# Substitutions in a minibinder against a Chloroflexota cyclase

The target was a cyclase from Chloroflexota, and the sequence used may represent a single domain of it.

Target sequence: MRRFHYQFEVRAPLQAVADFHRDTRALRRLTPPPIFVQFHYLEPLAEGSIAEFTLWFGPFPVRWRAVHTQVDEQRGFTDTQVAGPLRFWRHRHIFKALDAQRTLIREEIEYEYPPGMDGWWTRVVYSPLLLRFLFLYRSLITRWILERNRPSQ

The site comprised the target's strand residues F36 to F39, W56, F57, F60, P61 and R63, loop residues P34, G58 and P59, and helical R28.

The binder was an 83-residue miniprotein with this starting sequence: GLTFEELKARVKELFDAGQTEAMLAYIKENAFKLFLREAGKIFKKYAAKGGNAKNFFKAAAEAFPLFFKFSALIYEYFIKPQR

In silico complex, binder last:
Amino acid sequence: MRRFHYQFEVRAPLQAVADFHRDTRALRRLTPPPIFVQFHYLEPLAEGSIAEFTLWFGPFPVRWRAVHTQVDEQRGFTDTQVAGPLRFWRHRHIFKALDAQRTLIREEIEYEYPPGMDGWWTRVVYSPLLLRFLFLYRSLITRWILERNRPSQ
Amino acid sequence: GLTFEELKARVKELFDAGQTEAMLAYIKENAFKLFLREAGKIFKKYAAKGGNAKNFFKAAAEAFPLFFKFSALIYEYFIKPQR
């Protein structure tokens, strides 16, 4: 079992962090170009809810079906691969209020690559290096969205 | 063989006809093969100039616009309509 973790602070109240993640379409904003997300089926974030989507690496589609568990608006949620490219993937999103204006976000991932040569590409795409880049990108986008003033609409 | 422009034209035909499953099947069958063929030509060209890191990097740099061209196609017909 491989483990990955990443954490960062965001200058936003916990509720704002929770609201940002409640919209499962946030995955599209949190996926770096030129990788694109195509949604097939999305349920509102809740215990047992399903997200099904395809990640497009150029012309190469990688289909995912994930289930959300341990959903708690004030503490986070977990997404686990039900079908997809890896042998195992469980990703905990942990939200922790540091004070009224700041939230710590911690990402914890347990994962395994598929056996054999058929899945060899997952060892590259889901390498610790590229995961660190992905979560660096996600941290920057999250801060950009949540730390800016919002115009009155 | 199949060119990118011919592939793009066929994808557009299927999209305009609303045949989403056929469009996906066509991409899976043809776009991957086309990309590998064209990327392969690029890497073979630079390998003939010598098997060194400089030539490998040049091949990768030349292949990146090809990768982006396919990404733009996917965006246009599979992602943009969802927005």

All structures and effects described here were computed rather than measured, with each effect judged from a predicted interface. Each variant carried one binder substitution and was compared with the parent, meaning the best design up to that point. The starting design could not be placed reliably on the target.

## 1. I79H

The substitution I79H, in binder helix 3, was predicted to destabilize the complex. It exchanged a branched hydrocarbon for a more polar ring. Neither design had a dependable pose, so contacts could not explain the result, and the starting design remained the parent.

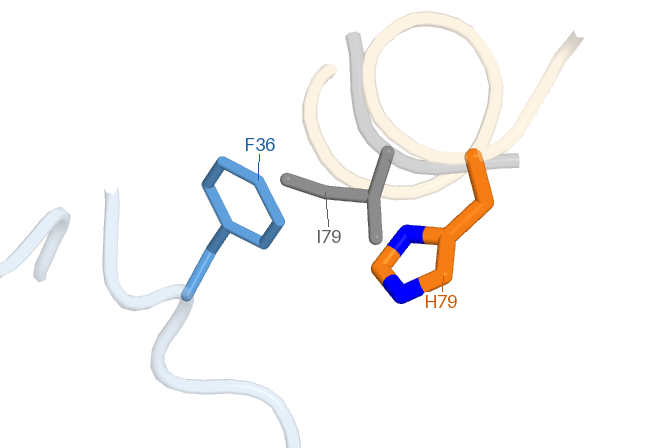
I79H near target F36, with the old binder laid onto the new pose, the old side chain in gray, the new one in orange and the target residue in blue. Only one of the repeated predictions is pictured each time, with dashes for its possible hydrogen bonds; some don't hold up in repeat predictions, and the text doesn't count them.

## 2. I79L

Leucine at the same position, I79L, was also predicted to destabilize the complex and was dropped. Leucine matches isoleucine in size and is similarly nonpolar, but branches farther from the backbone. Shape may therefore have mattered, although the placement was too uncertain to show how.

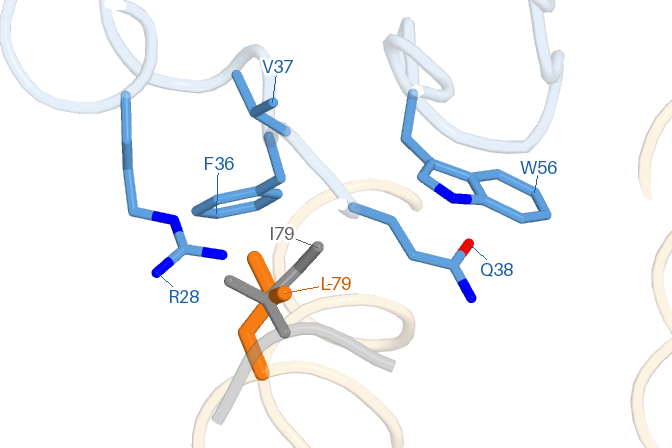
I79L with target R28, F36, V37, Q38 and W56.

## 3. F78D

The prediction for F78D, one residue earlier in helix 3, was a less stable complex. A large aromatic side chain became a short, charged one that is costly to bury and favors helices less. Either property could have contributed, but there were no trustworthy contacts to examine. The parent was kept.

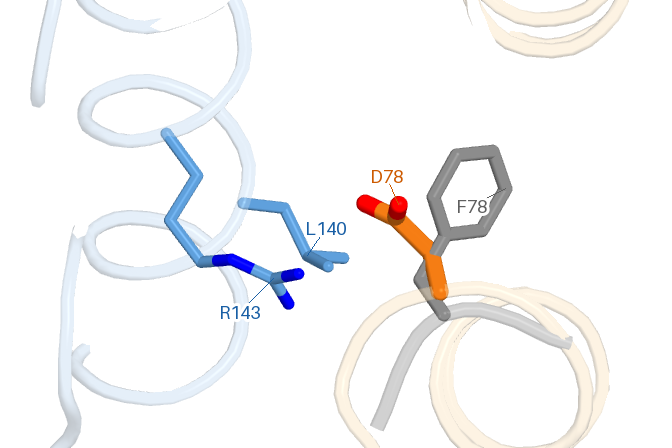
F78D with target L140 and R143, the old binder superimposed on the new pose.

## 4. S71I

S71I, also in helix 3, was predicted to destabilize the complex and was set aside. It removed a small side chain capable of hydrogen bonding and added nonpolar bulk. The binder's position remained unresolved, leaving the cause open.

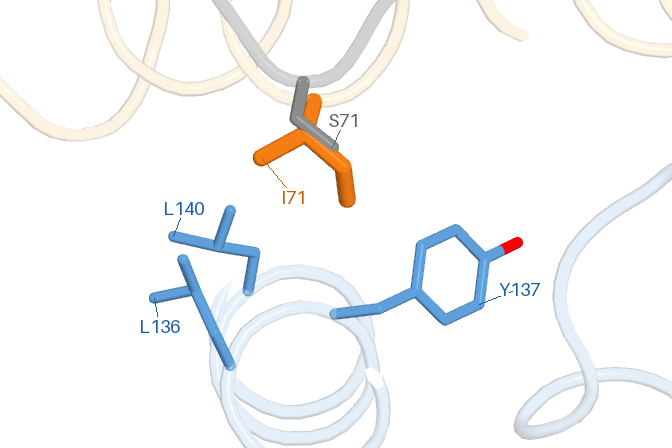
S71I with target L136, Y137 and L140, the old binder overlaid on the new pose.

## 5. Y75Q

With Y75Q, the complex was again predicted to be destabilized. Glutamine put a flexible polar amide in place of an aromatic ring on helix 3. Neither design docked convincingly, so no particular interaction could be blamed, and the starting design stayed as the parent.

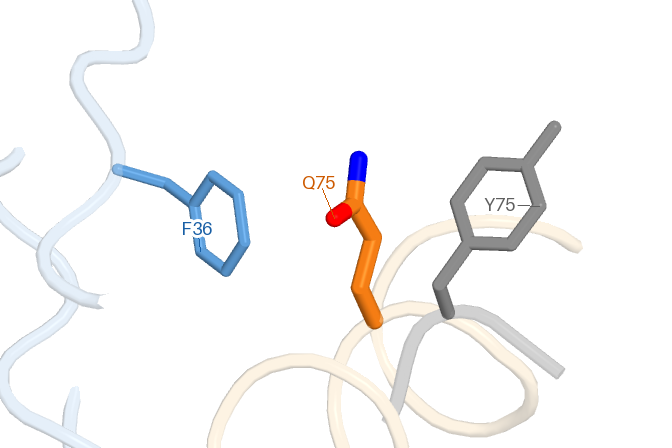
Y75Q beside target F36, with the old binder laid onto the new pose.

## 6. F32P

F32P, in binder helix 2, was predicted to stabilize the complex greatly. Whereas the parent had no settled placement, this variant adopted a well-defined one, with binder P32 resting against target P59 and F60.

Proline offers a compact nonpolar ring that can lie against aromatic rings and other prolines. It also restricts the backbone and often bends or starts a helix. The gain may have come from the direct fit, from a change in how helix 2 was presented, or from both. This variant became the parent.

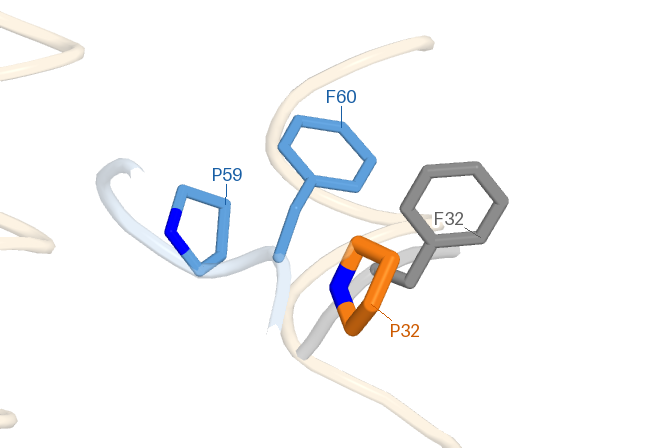
F32P with target P59 and F60.

## 7. F64G

Predicted stability was essentially unchanged by F64G in helix 3. Binder F64 had leaned on target P34, while glycine made no consistent contact. Binder S71 also lost its packing against that proline, and binder K28 came near the similarly charged target R63. The neutral result suggested that the ring at position 64 was dispensable despite touching the target. The substitution was not carried forward.

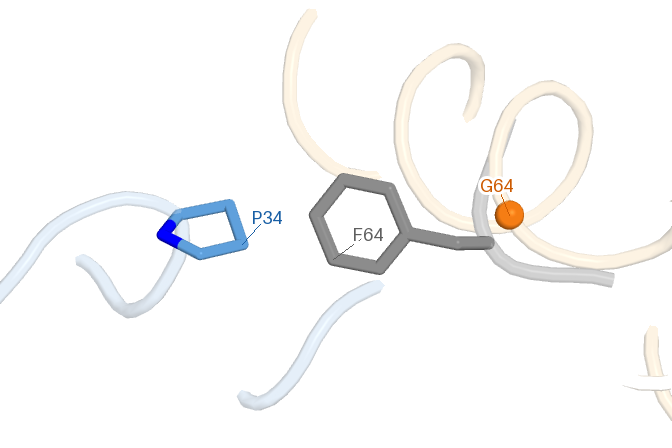
F64G beside target P34.

## 8. I79R

I79R was predicted to destabilize the complex. Binder I79 had lain against target F36 and Q38, and arginine retained only F36. Binder F78 picked up contact with target F36, but packing was lost between binder L24 and target W56, binder P32 and target P59, and binder F64 and target P34. A long, charged side chain probably fitted this strand surface poorly and shifted the binder. The parent kept I79.

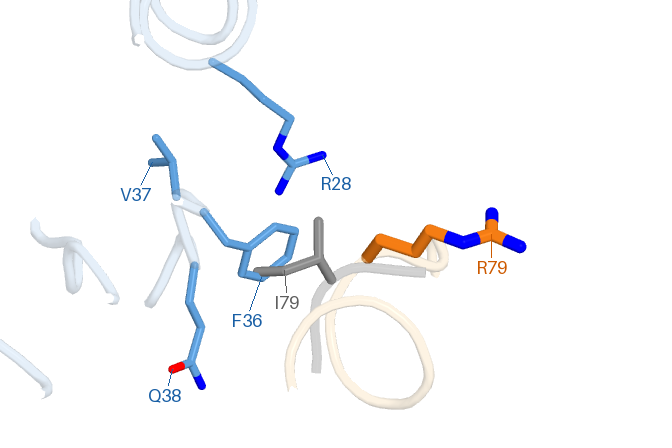
I79R with target R28, F36, V37 and Q38.

## 9. R83Q

At the binder's C-terminal loop position, R83Q was predicted to stabilize the complex. Binder R83 had only grazed target R28, whereas Q83 settled against it. Both arginines carry positive charge, so a neutral amide plausibly allowed a closer approach by removing repulsion. R83Q joined F32P in the parent.

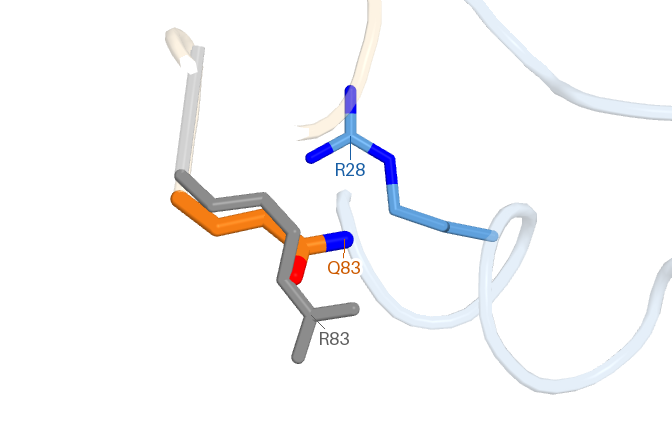
R83Q beside target R28.

## 10. F67T

A large destabilization was predicted for F67T in helix 3. Binder F67 had bridged target P34 and the segment formed by F57, G58 and P59, but threonine reached only P34. Contacts of binder I27 with target W56, binder K28 with target P61, and binder I79 with target R28 also disappeared.

New contacts from binder F64 and F68 to target P33, and from binder F68 to target F36, did not compensate. The broad phenyl ring probably joined the two target loops in a way that a small polar side chain could not. F67 was retained.

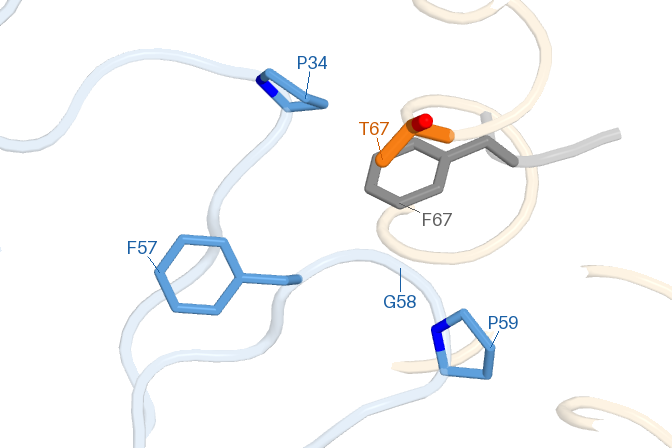
F67T with target P34, F57, G58 and P59.

## 11. Y75I

Y75I was predicted to destabilize the complex strongly. Both side chains touched target F36, but their surroundings differed. Binder L24, F67 and S71 lost packing against target W56, P59 and F36, respectively, while binder K28 gained target W56 and binder F78 gained target F36. Isoleucine is shorter than tyrosine and bulky near the backbone, so it may have met target F36 only by disturbing the fit elsewhere. The variant was discarded.

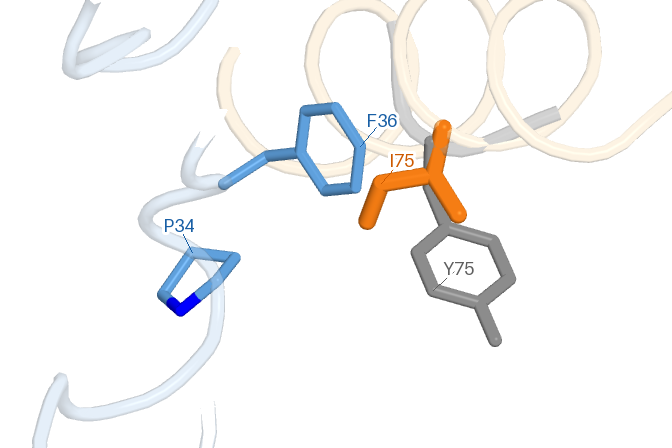
Y75I with target P34 and F36.

## 12. A31V

In helix 2, A31V made the predicted complex much less stable. Valine contacted target P59 just as alanine had. However, binder L24 separated from target W56, binder K28 left target P61, and binder S71 lost its hydrogen bond to the backbone of target P34. The added methyl groups likely acted as a wedge at a closely fitted spot. The parent kept A31.

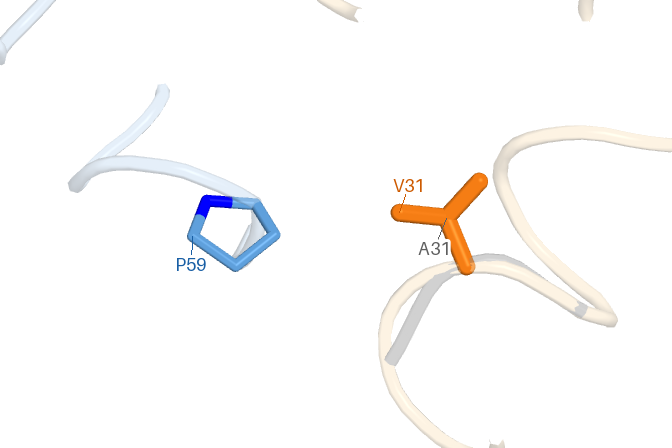
A31V beside target P59.

## 13. I79N

I79N was predicted to destabilize the complex severely and was rejected. In this parent, binder I79 touched target R28, F36, V37 and Q38, of which asparagine kept only F36. Binder Q82 lost both its packing against target Q38 and its hydrogen bond to the target F39 backbone, and binder Q83 parted from target R28.

Isoleucine thus appeared to hold the end of helix 3 in place. Histidine, arginine and even leucine had also fared worse in earlier parents, suggesting a need for its particular shape as well as its nonpolar character.

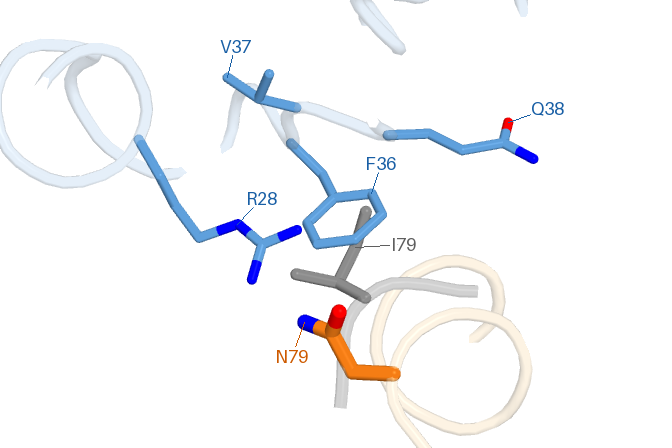
I79N with target R28, F36, V37 and Q38.

## 14. F78V

The substitution F78V was predicted to stabilize the complex. Valine preserved the contact that phenylalanine had made with target Q38. Target W56 gained binder K28 as a partner and lost binder L24, while packing lapsed between binder S71 and target F36 and between binder I79 and target R28.

These contacts did not clearly explain the gain. Given the earlier result with aspartate, a side chain that was compact but still nonpolar may have sat more comfortably here. F78V was carried forward with F32P and R83Q.

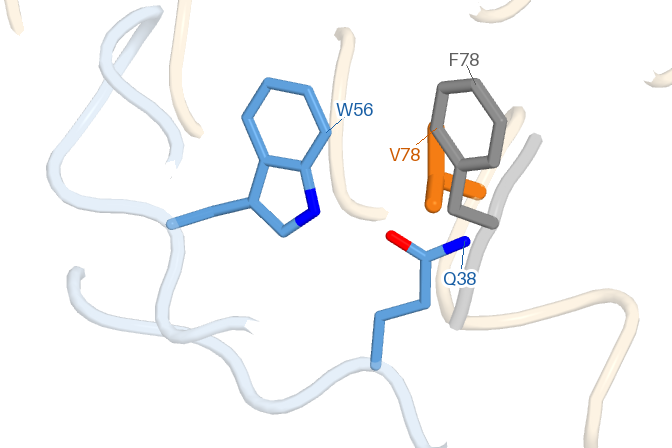
F78V with target Q38 and W56.

## 15. Q82E

Q82E, at the end of helix 3, left predicted stability about the same. Binder Q82 had packed against target Q38 and formed hydrogen bonds to target R28 and the F39 backbone. Glutamate only brushed target Q38 and F39, while binder V78 gained contact with target W56. That contact, or charge attraction toward target R28, may have offset the lost bonds, or the bonds may have contributed little. The parent was unchanged.

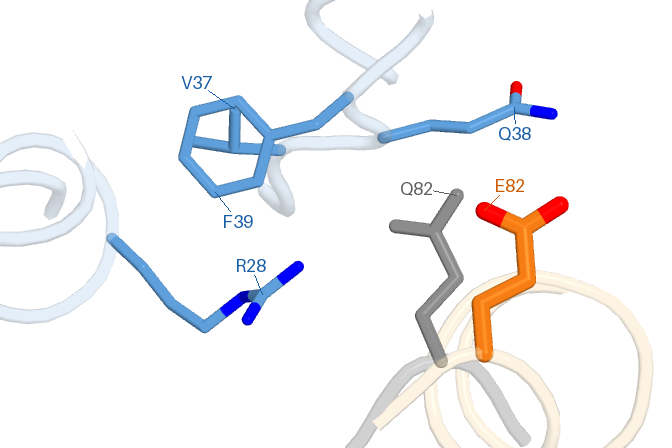
Q82E with target R28, V37, Q38 and F39.

## 16. Y75K

Y75K was predicted neither to stabilize nor to destabilize the complex appreciably, and it was not adopted. Lysine lay against target F36 as tyrosine had. Its long methylene chain may have supplied nonpolar reach that branched isoleucine and the shorter glutamine lacked. That inference was tentative, since each was tried in a different parent.

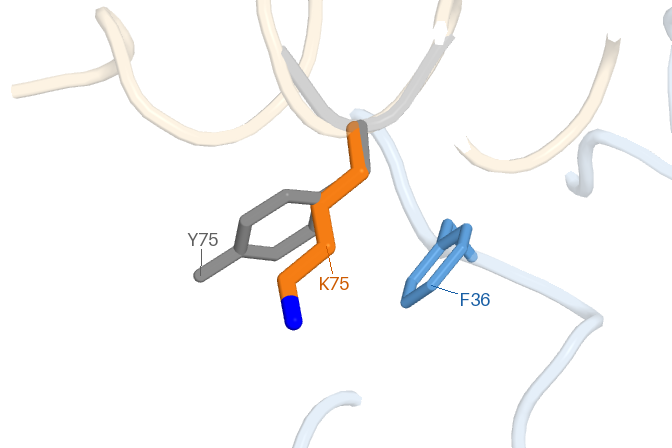
Y75K beside target F36.

## 17. L36Y

No clear change in stability was predicted for L36Y in helix 2. Binder L36 had touched target F60, whereas tyrosine found no lasting partner on the target. The leucine contact was probably peripheral, as binder P32 and F35 also covered that ring in the parent. L36 stayed.

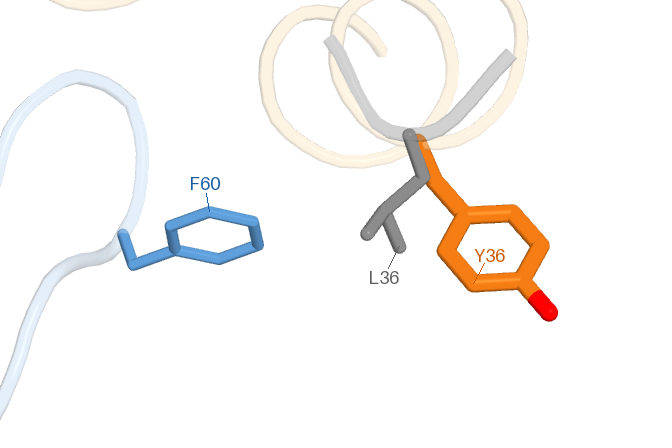
L36Y beside target F60.

## 18. F35W

With F35W, the predicted complex was about as stable as before. Both aromatic side chains extended from helix 2 onto target P59 and F60. There seemed to be room for the larger indole, but it reached no new partner. The parent retained F35.

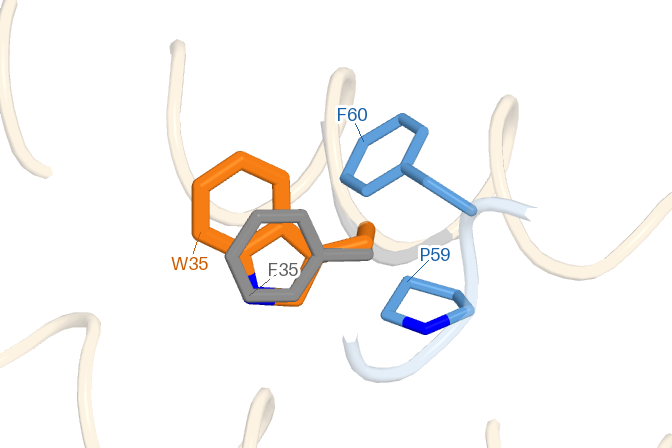
F35W with target P59 and F60.

## 19. K28Y

K28Y, also in helix 2, had a neutral predicted effect on the complex. Tyrosine preserved the lysine's packing against target W56 and P61 and removed the positive charge near target R63. The lack of benefit suggested that this repulsion was mild, perhaps screened by solvent. The substitution was not kept.

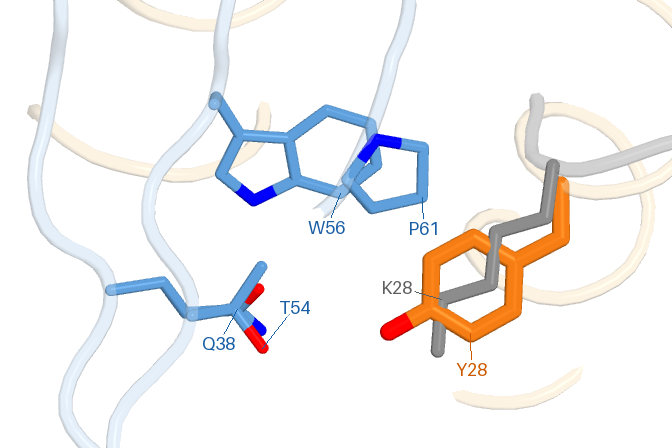
K28Y with target Q38, T54, W56 and P61.

## The final design and the target's preferences

The best design was variant 14, which combined F32P, F78V and R83Q. Its interface was modelled with confidence, and its complex was predicted to be far more stable than that of the starting design.

Final sequence: GLTFEELKARVKELFDAGQTEAMLAYIKENAPKLFLREAGKIFKKYAAKGGNAKNFFKAAAEAFPLFFKFSALIYEYVIKPQQ

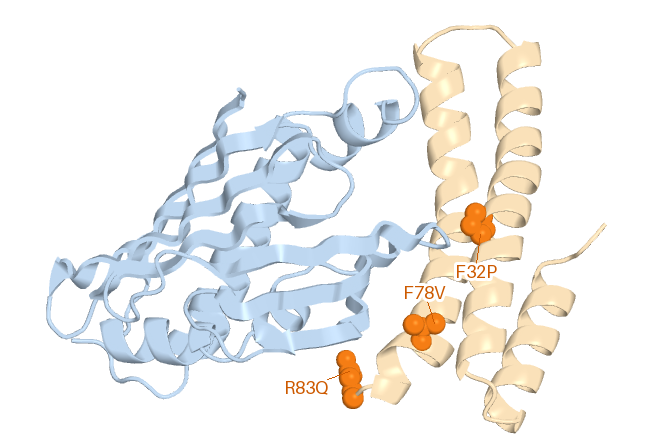
The whole final complex, with the target in pale blue, the binder in pale orange and side chains that differ from the start as orange spheres.

The predictions favored a largely nonpolar face built from binder helices 2 and 3. Around target P59 and F60, they preferred proline at binder position 32 and a small alanine at 31, with either phenylalanine or tryptophan at 35. On helix 3, they favored a broad ring at 67 spanning target P34 and F57 to P59, a side chain with nonpolar reach at 75 against target F36, a compact valine at 78, and isoleucine at 79 against target F36 and Q38. Binder S71 supplied a hydrogen bond to the target P34 backbone, and neutral glutamine at 83 suited target R28. Binder positions 28, 36, 64 and 82 each tolerated the one alternative tried.

For a new binder, the predictions argued against added bulk at 31, a small polar residue at 67, isoleucine at 75, any of the tested replacements at 79, and an arginine facing target R28. Isoleucine at 71, glutamine at 75 and aspartate at 78 were also disfavored, although they were tested only before the binder had a reliable pose.